# Designing a minibinder against adenylate kinase

This site on an alphaproteobacterial adenylate kinase poses a mixed chemical problem. A β-strand offers backbone groups that need hydrogen-bond partners, while the helices and loops around it interleave nonpolar and charged side chains. A binder has to complement both while keeping its own fold.

Target sequence: MTLITLFGRPGAGKSTVGDLLAERHGFVHLALGKMLKDPAVLGEIGIDPDEMRAAIASGRTVTSERLYPWLNERLRAMPDIVVDGYPRGSNSAGPFAALVDSLPGRRAVVALHLDSPTDVTHPRLAKRGRADDDERIASRDDEFERVQLPLLQSLPLRTQLITVDASDITDTVIADVERALNSVGAMPRR

Starting binder, 65 residues: MRPVYVVWPRSARRRLRRMVEEGGASREELEAFLERAARRLSSKRMRKLVRERREEQIENMREQA

Folding the sequences together gives this model.
């Protein structure tokens, strides 16, 4: 049973890797950013959709005393899961540590870092037809460097950090991810 | 200490295997290889982390060879 949290700058391929792990190895792929756009999910948590929409528009992180307990309960219940976007901001580090501490010691916990330079990720973002402009892309890259990368060093000590070169084609990247998961004993047996 | 596993690119892994096959890889040779390979990581923070964990990385490099 394995919990994976994905790290990588925008355009590094986190969603693609998460989907492939789900398709090939039976992980449930949970994208927190996508879930928080679903009004039904927001209603279940007790977050006002208008407040969430305003926070997203201004680039603020929505804080809710209900979000992380709700999220942790779902993550705890899943046998093999890949989560994208958790932890992300400094406010999420404590709740993530609490989740990991609550998991049985035999449960593998992995932070999977898809390492990719902006020379590679920026063309990928343009090909997707995203409406992002250069300022928004630069802001997201800066957040990754200043906030998300430091979280890798503050994760609970039982967390296995894996770094994979994600600058290559998808088939190479997923093969390297699979190699790493097997090497550290974190691949589900099916 | 948090375990750190870096998957080196296939070309780097091939060079590492060749080095091991040609007469073994002394600690010095593996450290020099690690210094060159770590420069390919895109993040200065990750390069620093890998260098701080060089003992673990040398062991992992032998496994990947």

The starting binder pairs a short strand with the target backbone at L161 and T163, with its loops and helices adding contacts on either side. All structures and binding outcomes here are computed predictions, not measurements. Each variant is compared with the baseline, the best design so far.

## R13H

Binder R13, in the first helix, forms a salt bridge with target D176 and lies near the like charge of target R179. Given histidine here, the binder is predicted to bind far worse. The variant has no reliable placement on the target, possibly because histidine, shorter and mostly neutral, cannot keep the bridge.

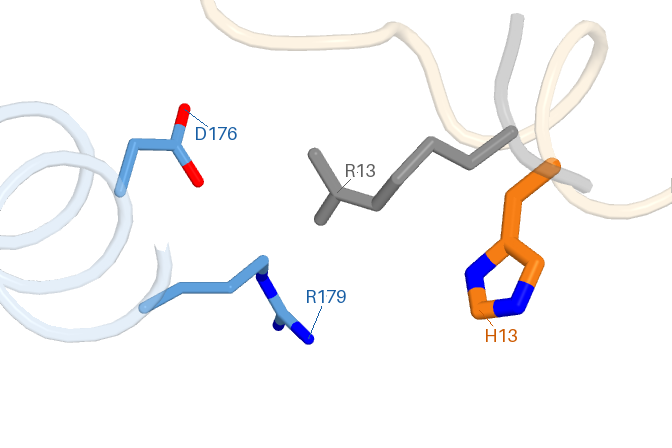
R13H overlaid on the baseline pose near target D176 and R179, with the old side chain gray, the new one orange and target residues blue. The close-ups each come from a single predicted structure, whose polar contacts are dashed; the text goes by what most predictions agree on, which may be fewer bonds.

## P3F

Binder P3, just before the strand, rests against target Q160 and hydrogen-bonds through its backbone to target Q160 and L161. With phenylalanine, the predicted hold is neither tighter nor looser, so P3 stays. F3 adds contact with target V184, but the hydrogen bond to Q160 goes, as does that between binder E63 and target S183. Gains and losses may cancel.

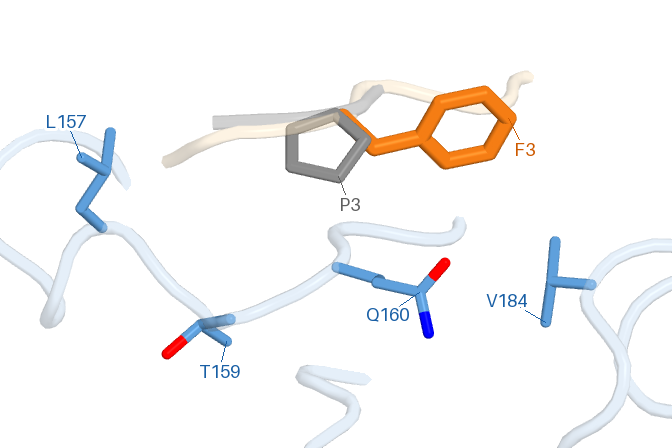
P3F beside target L157, T159, Q160 and V184.

## R13M

Methionine replaces binder R13, the salt-bridge partner of target D176. If you make this edit, predicted binding goes down. M13 finds no lasting contact, binder R45 stops packing against target Q153, and binder E63 loses its bond to target S183. The bridge appears to be worth more than relief from any repulsion by target R179.

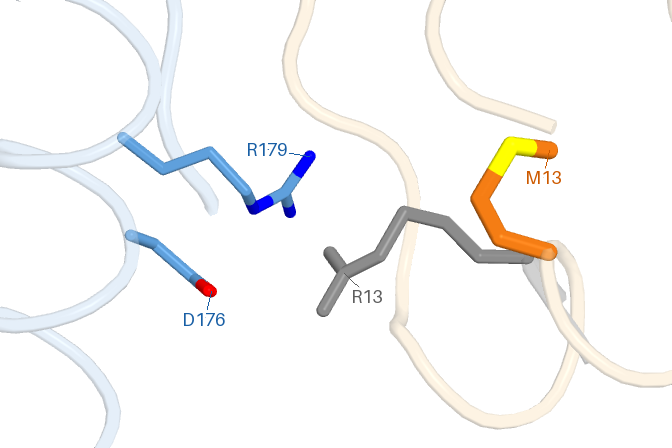
R13M with target D176 and R179.

## P9S

Binder P9, in the loop after the strand, lies against target D165. The variant carrying serine is predicted to underperform the baseline. S9 only grazes D165, and the bond from binder E63 to target S183 is lost. Proline's ring probably restrains the loop in a useful shape.

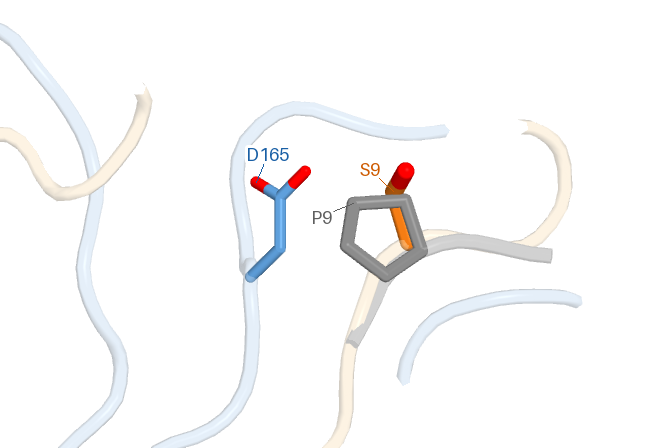
P9S next to target D165.

## L41E

Binder L41 is a loop residue with only marginal contact to target D115 and T163. Given glutamate, the binder is expected to bind far worse. No dependable bound arrangement emerges. Leucine's nonpolar bulk may support the binder's own loop, and a negative charge near D115 could add repulsion.

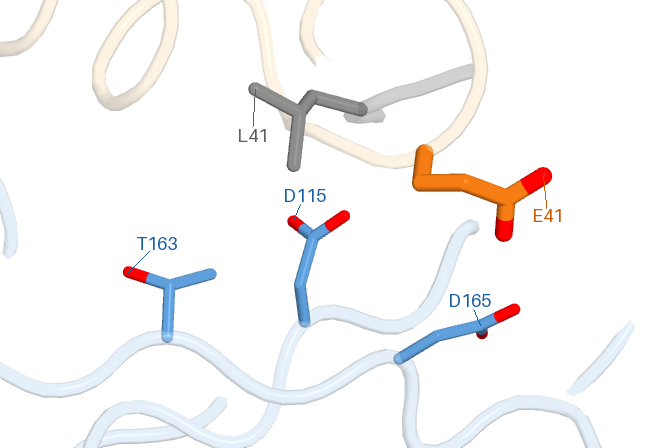
L41E overlaid on the baseline pose, with target D115, T163 and D165.

## V6S

Binder V6 sits in the strand and just brushes target T163. With serine, the modelled hold is far looser. The binder can no longer be placed with confidence. Valine's branched side chain favors β-structure, so serine may destabilize the strand that pairs with the target.

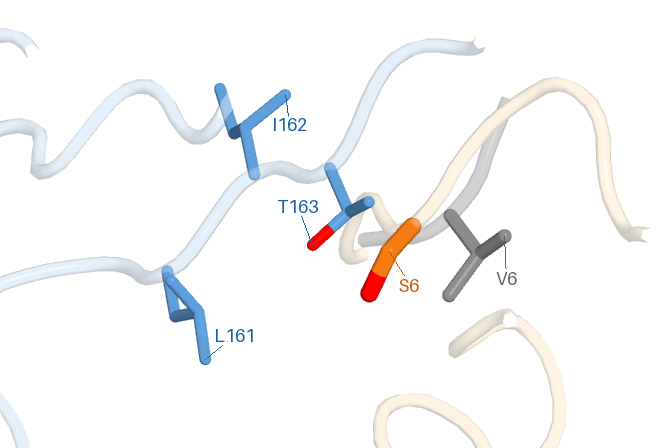
V6S alongside target L161, I162 and T163.

## L49Q

Binder L49, in the third helix, makes glancing contact with target Q153 and L161. If you put glutamine here, predicted binding drops sharply. The variant's position on the target becomes uncertain. A polar amide may disrupt the nonpolar packing that holds this helix in place.

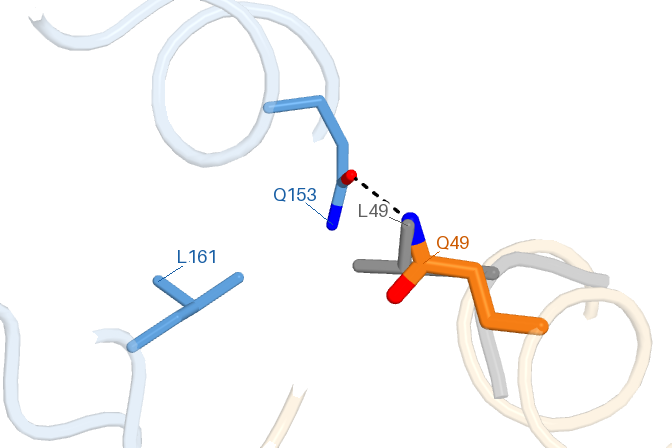
L49Q near target Q153 and L161.

## S42W

Binder loop residue S42 hydrogen-bonds to target D115 through both backbone and side chain, and touches target P117. The tryptophan variant falls short of the baseline in predicted binding. W42 leans on D115 without those bonds or the P117 contact, and binder E63 loses its bond to target S183. This spot seems to suit a small polar group better than a bulky ring.

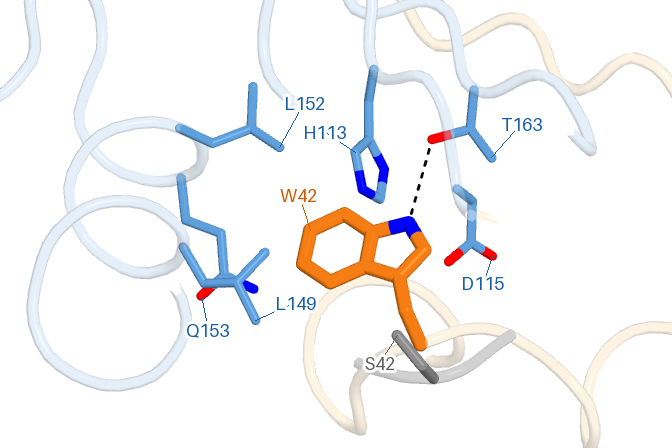
S42W with the old binder overlaid on the new pose, among target residues including H113, D115, L149 and T163.

## Y5R

Binder strand residue Y5 pairs with the backbone of target L161 and T163, covers target A180, S183 and V184, and hydrogen-bonds to S183. Given arginine, the binder is predicted to bind worse.

R5 keeps the backbone pairing but loses the contacts with the target helix. Binder P3 and E63 also lose their bonds to target Q160 and S183, and binder V7 no longer meets target A180. The aromatic ring likely seats this region in a way that a flexible, charged chain cannot.

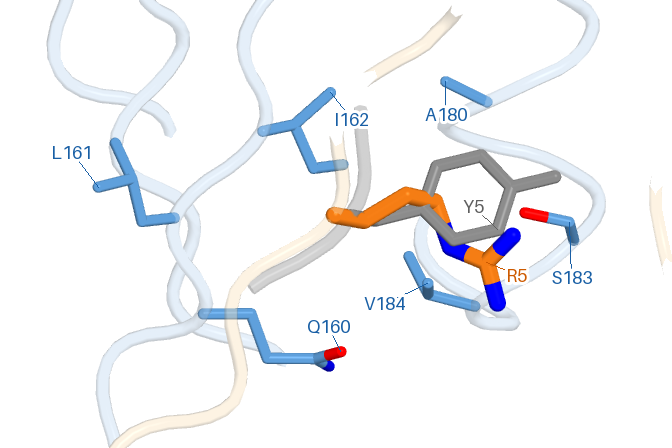
Y5R amid target Q160, L161, I162, A180, S183 and V184.

## R2I

Binder R2, in the N-terminal loop, hydrogen-bonds to the backbone of target Q153 and L155 and lies against both, as well as target T159. With isoleucine, the predicted hold is tighter, and R2I enters the baseline. I2 gives up the hydrogen bonds and nestles against target L155 and L157. Covering these leucines plausibly gains more than polar bonds that compete with water.

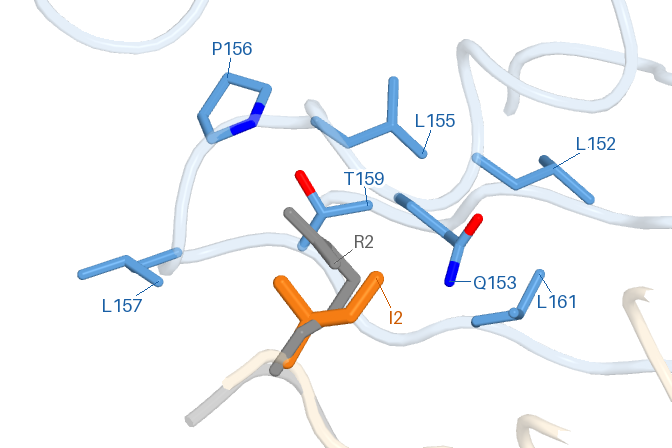
R2I with target residues including Q153, L155, L157, T159 and L161.

## L41V

Valine replaces binder L41, which only skims target D115 and T163. If you make this edit, computed binding falls steeply. V41 retains faint contact with D115, while binder S43 gains a backbone hydrogen bond to it and binder M46 reaches target L161. These contacts do not explain the drop. Being nonpolar is apparently insufficient here, and the loop may need leucine's length and shape.

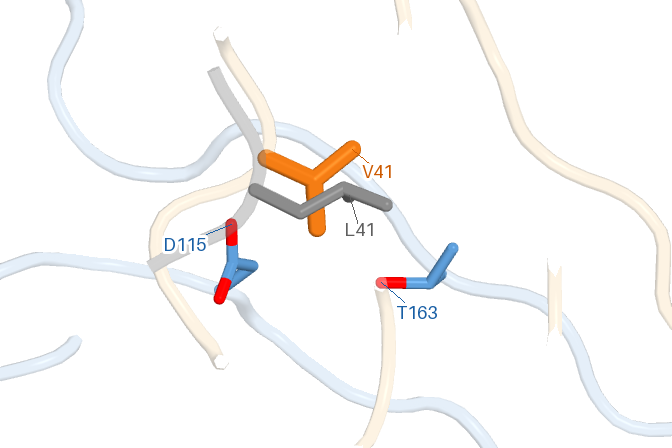
L41V beside target D115 and T163.

## R15E

Binder R15, in the first helix, has no persistent contact with the target. The variant carrying glutamate is predicted to outperform the baseline, so R15E is carried forward with R2I. E15 has no stable target partner either, which leaves the gain unexplained by contacts. It may ease charge repulsion within this arginine-rich helix.

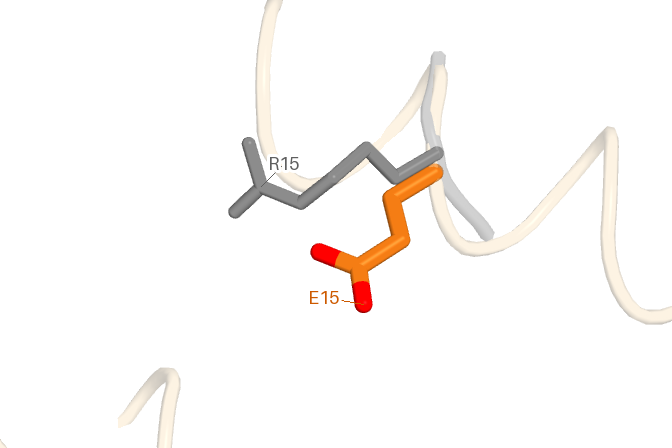
R15E, with no target residue close enough to be drawn.

## R45E

Binder R45, in the third helix, lies across target L149, P150 and Q153 and hydrogen-bonds to Q153. Given glutamate, the binder is expected to bind about as well, and the baseline keeps R45. E45 scarcely reaches those residues, which suggests that arginine's contacts here add little net benefit.

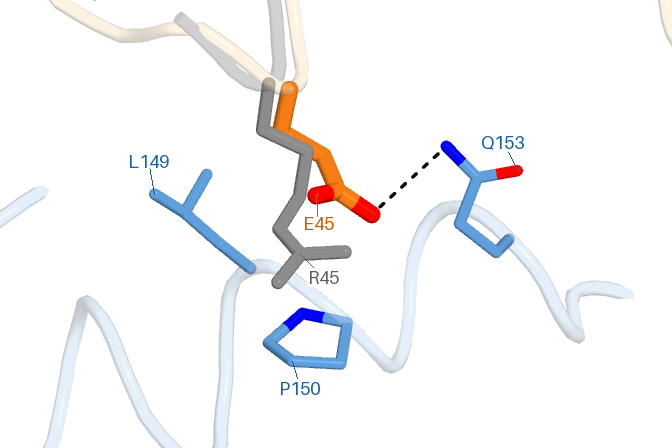
R45E facing target L149, P150 and Q153.

## M46T

Binder M46, also in the third helix, fits against target H113, L149 and T163. With threonine, the modelled hold is looser. T46 keeps only the T163 contact, probably because its short, branched side chain cannot span the surface that methionine covers.

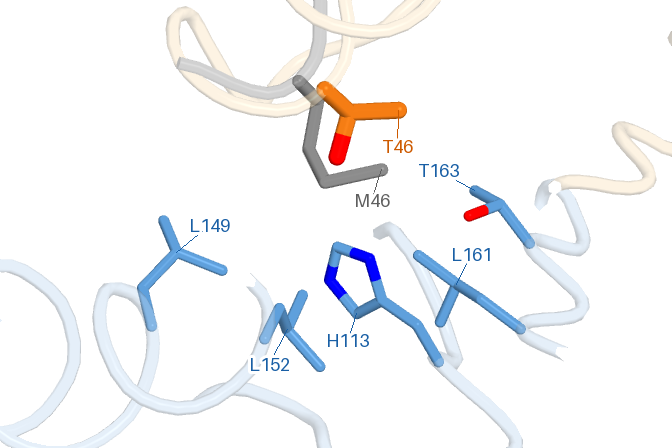
M46T among target H113, L149, L152, L161 and T163.

## S43I

Binder S43, in the loop before the third helix, lightly touches target L149. If you substitute isoleucine, predicted binding goes down a long way. No trustworthy complex results. Serine often caps the start of a helix, so isoleucine may remove such a cap or crowd the turn.

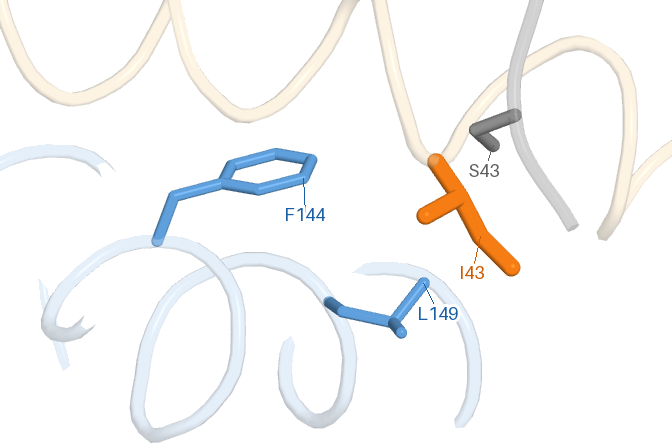
S43I near target F144 and L149.

## V7M

Binder V7, just past the strand, pairs with the backbone of target T163 and contacts target V164, D176 and A180. The methionine variant beats the baseline in predicted binding, and V7M is kept. M7 retains the backbone bond and the D176 and A180 contacts, exchanging V164 for target R179. Its longer, flexible chain may fit better along the target helix, including the hydrocarbon part of R179.

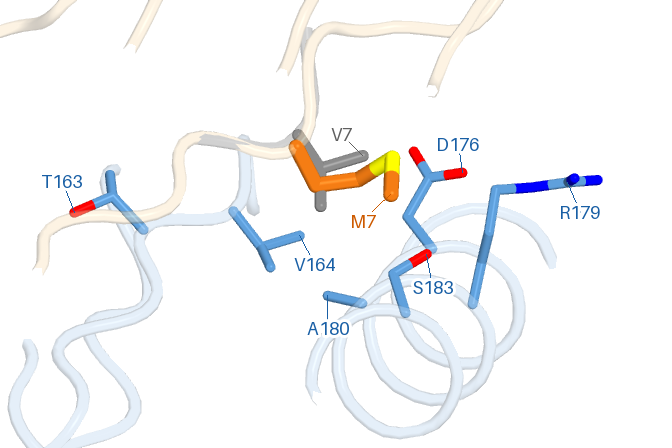
V7M with target T163, V164, D176, R179, A180 and S183.

## P9V

Valine replaces binder P9, the loop residue resting on target D165. Given this edit, the binder is predicted to bind far worse. It settles into no convincing position on the target. Since both serine and valine lose ground, proline's backbone constraint probably matters more than its nonpolar surface.

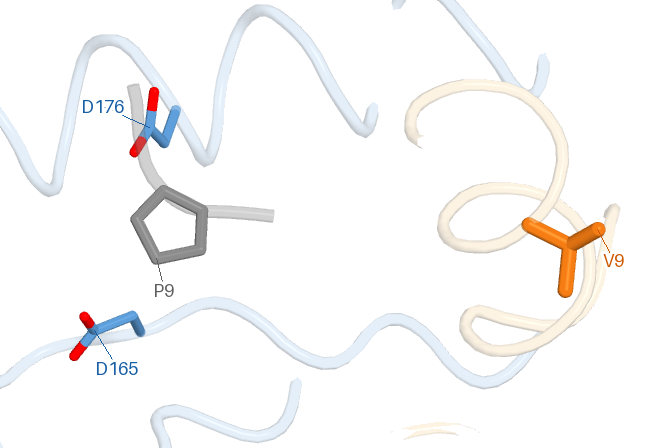
P9V overlaid on the baseline pose, with target D165 and D176.

## R2I, V7M and R15E together

The best design carries R2I, V7M and R15E. It is predicted to bind far better than the starting binder, and its interface is modelled with confidence.

Final binder: MIPVYVMWPRSARRELRRMVEEGGASREELEAFLERAARRLSSKRMRKLVRERREEQIENMREQA

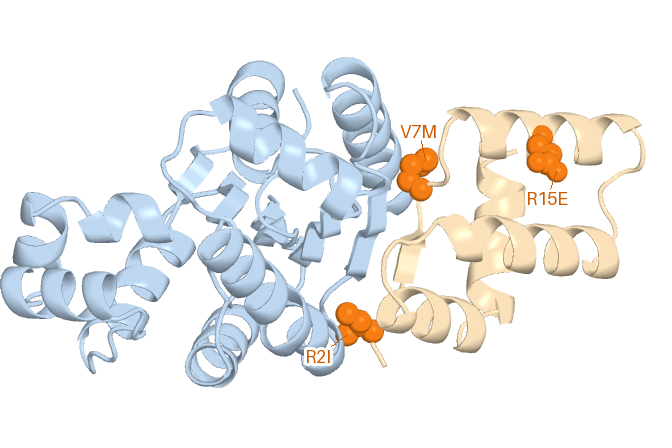
The final complex, with the target pale blue, the binder pale orange and the side chains that differ from the start as orange spheres.

## What this target wants from a binder

The predictions favor a binder strand paired with target L161 and T163, with largely nonpolar packing on either side. Binder position 2 prefers isoleucine to arginine beside target L155 and L157. Against the target helix around A180, the preferred binder residues are an aromatic tyrosine at 5 and a long, nonpolar methionine at 7. Another methionine, at 46, spans target H113, L149 and T163.

The favored polar anchors are binder R13, a long cation for target D176, and binder S42, a small hydrogen-bond donor for target D115. Binder positions 3 and 45 tolerate the replacements tried, and glutamate is preferred to arginine at 15, away from the interface.

The predictions argue against removing the charge at binder position 13, putting arginine at 5, adding bulk at 42 or shortening 46. They also favor keeping binder V6, P9, L41, S43 and L49. These touch the target only modestly, yet replacing them causes some of the largest predicted losses, probably because they hold the binder in the shape that the site requires.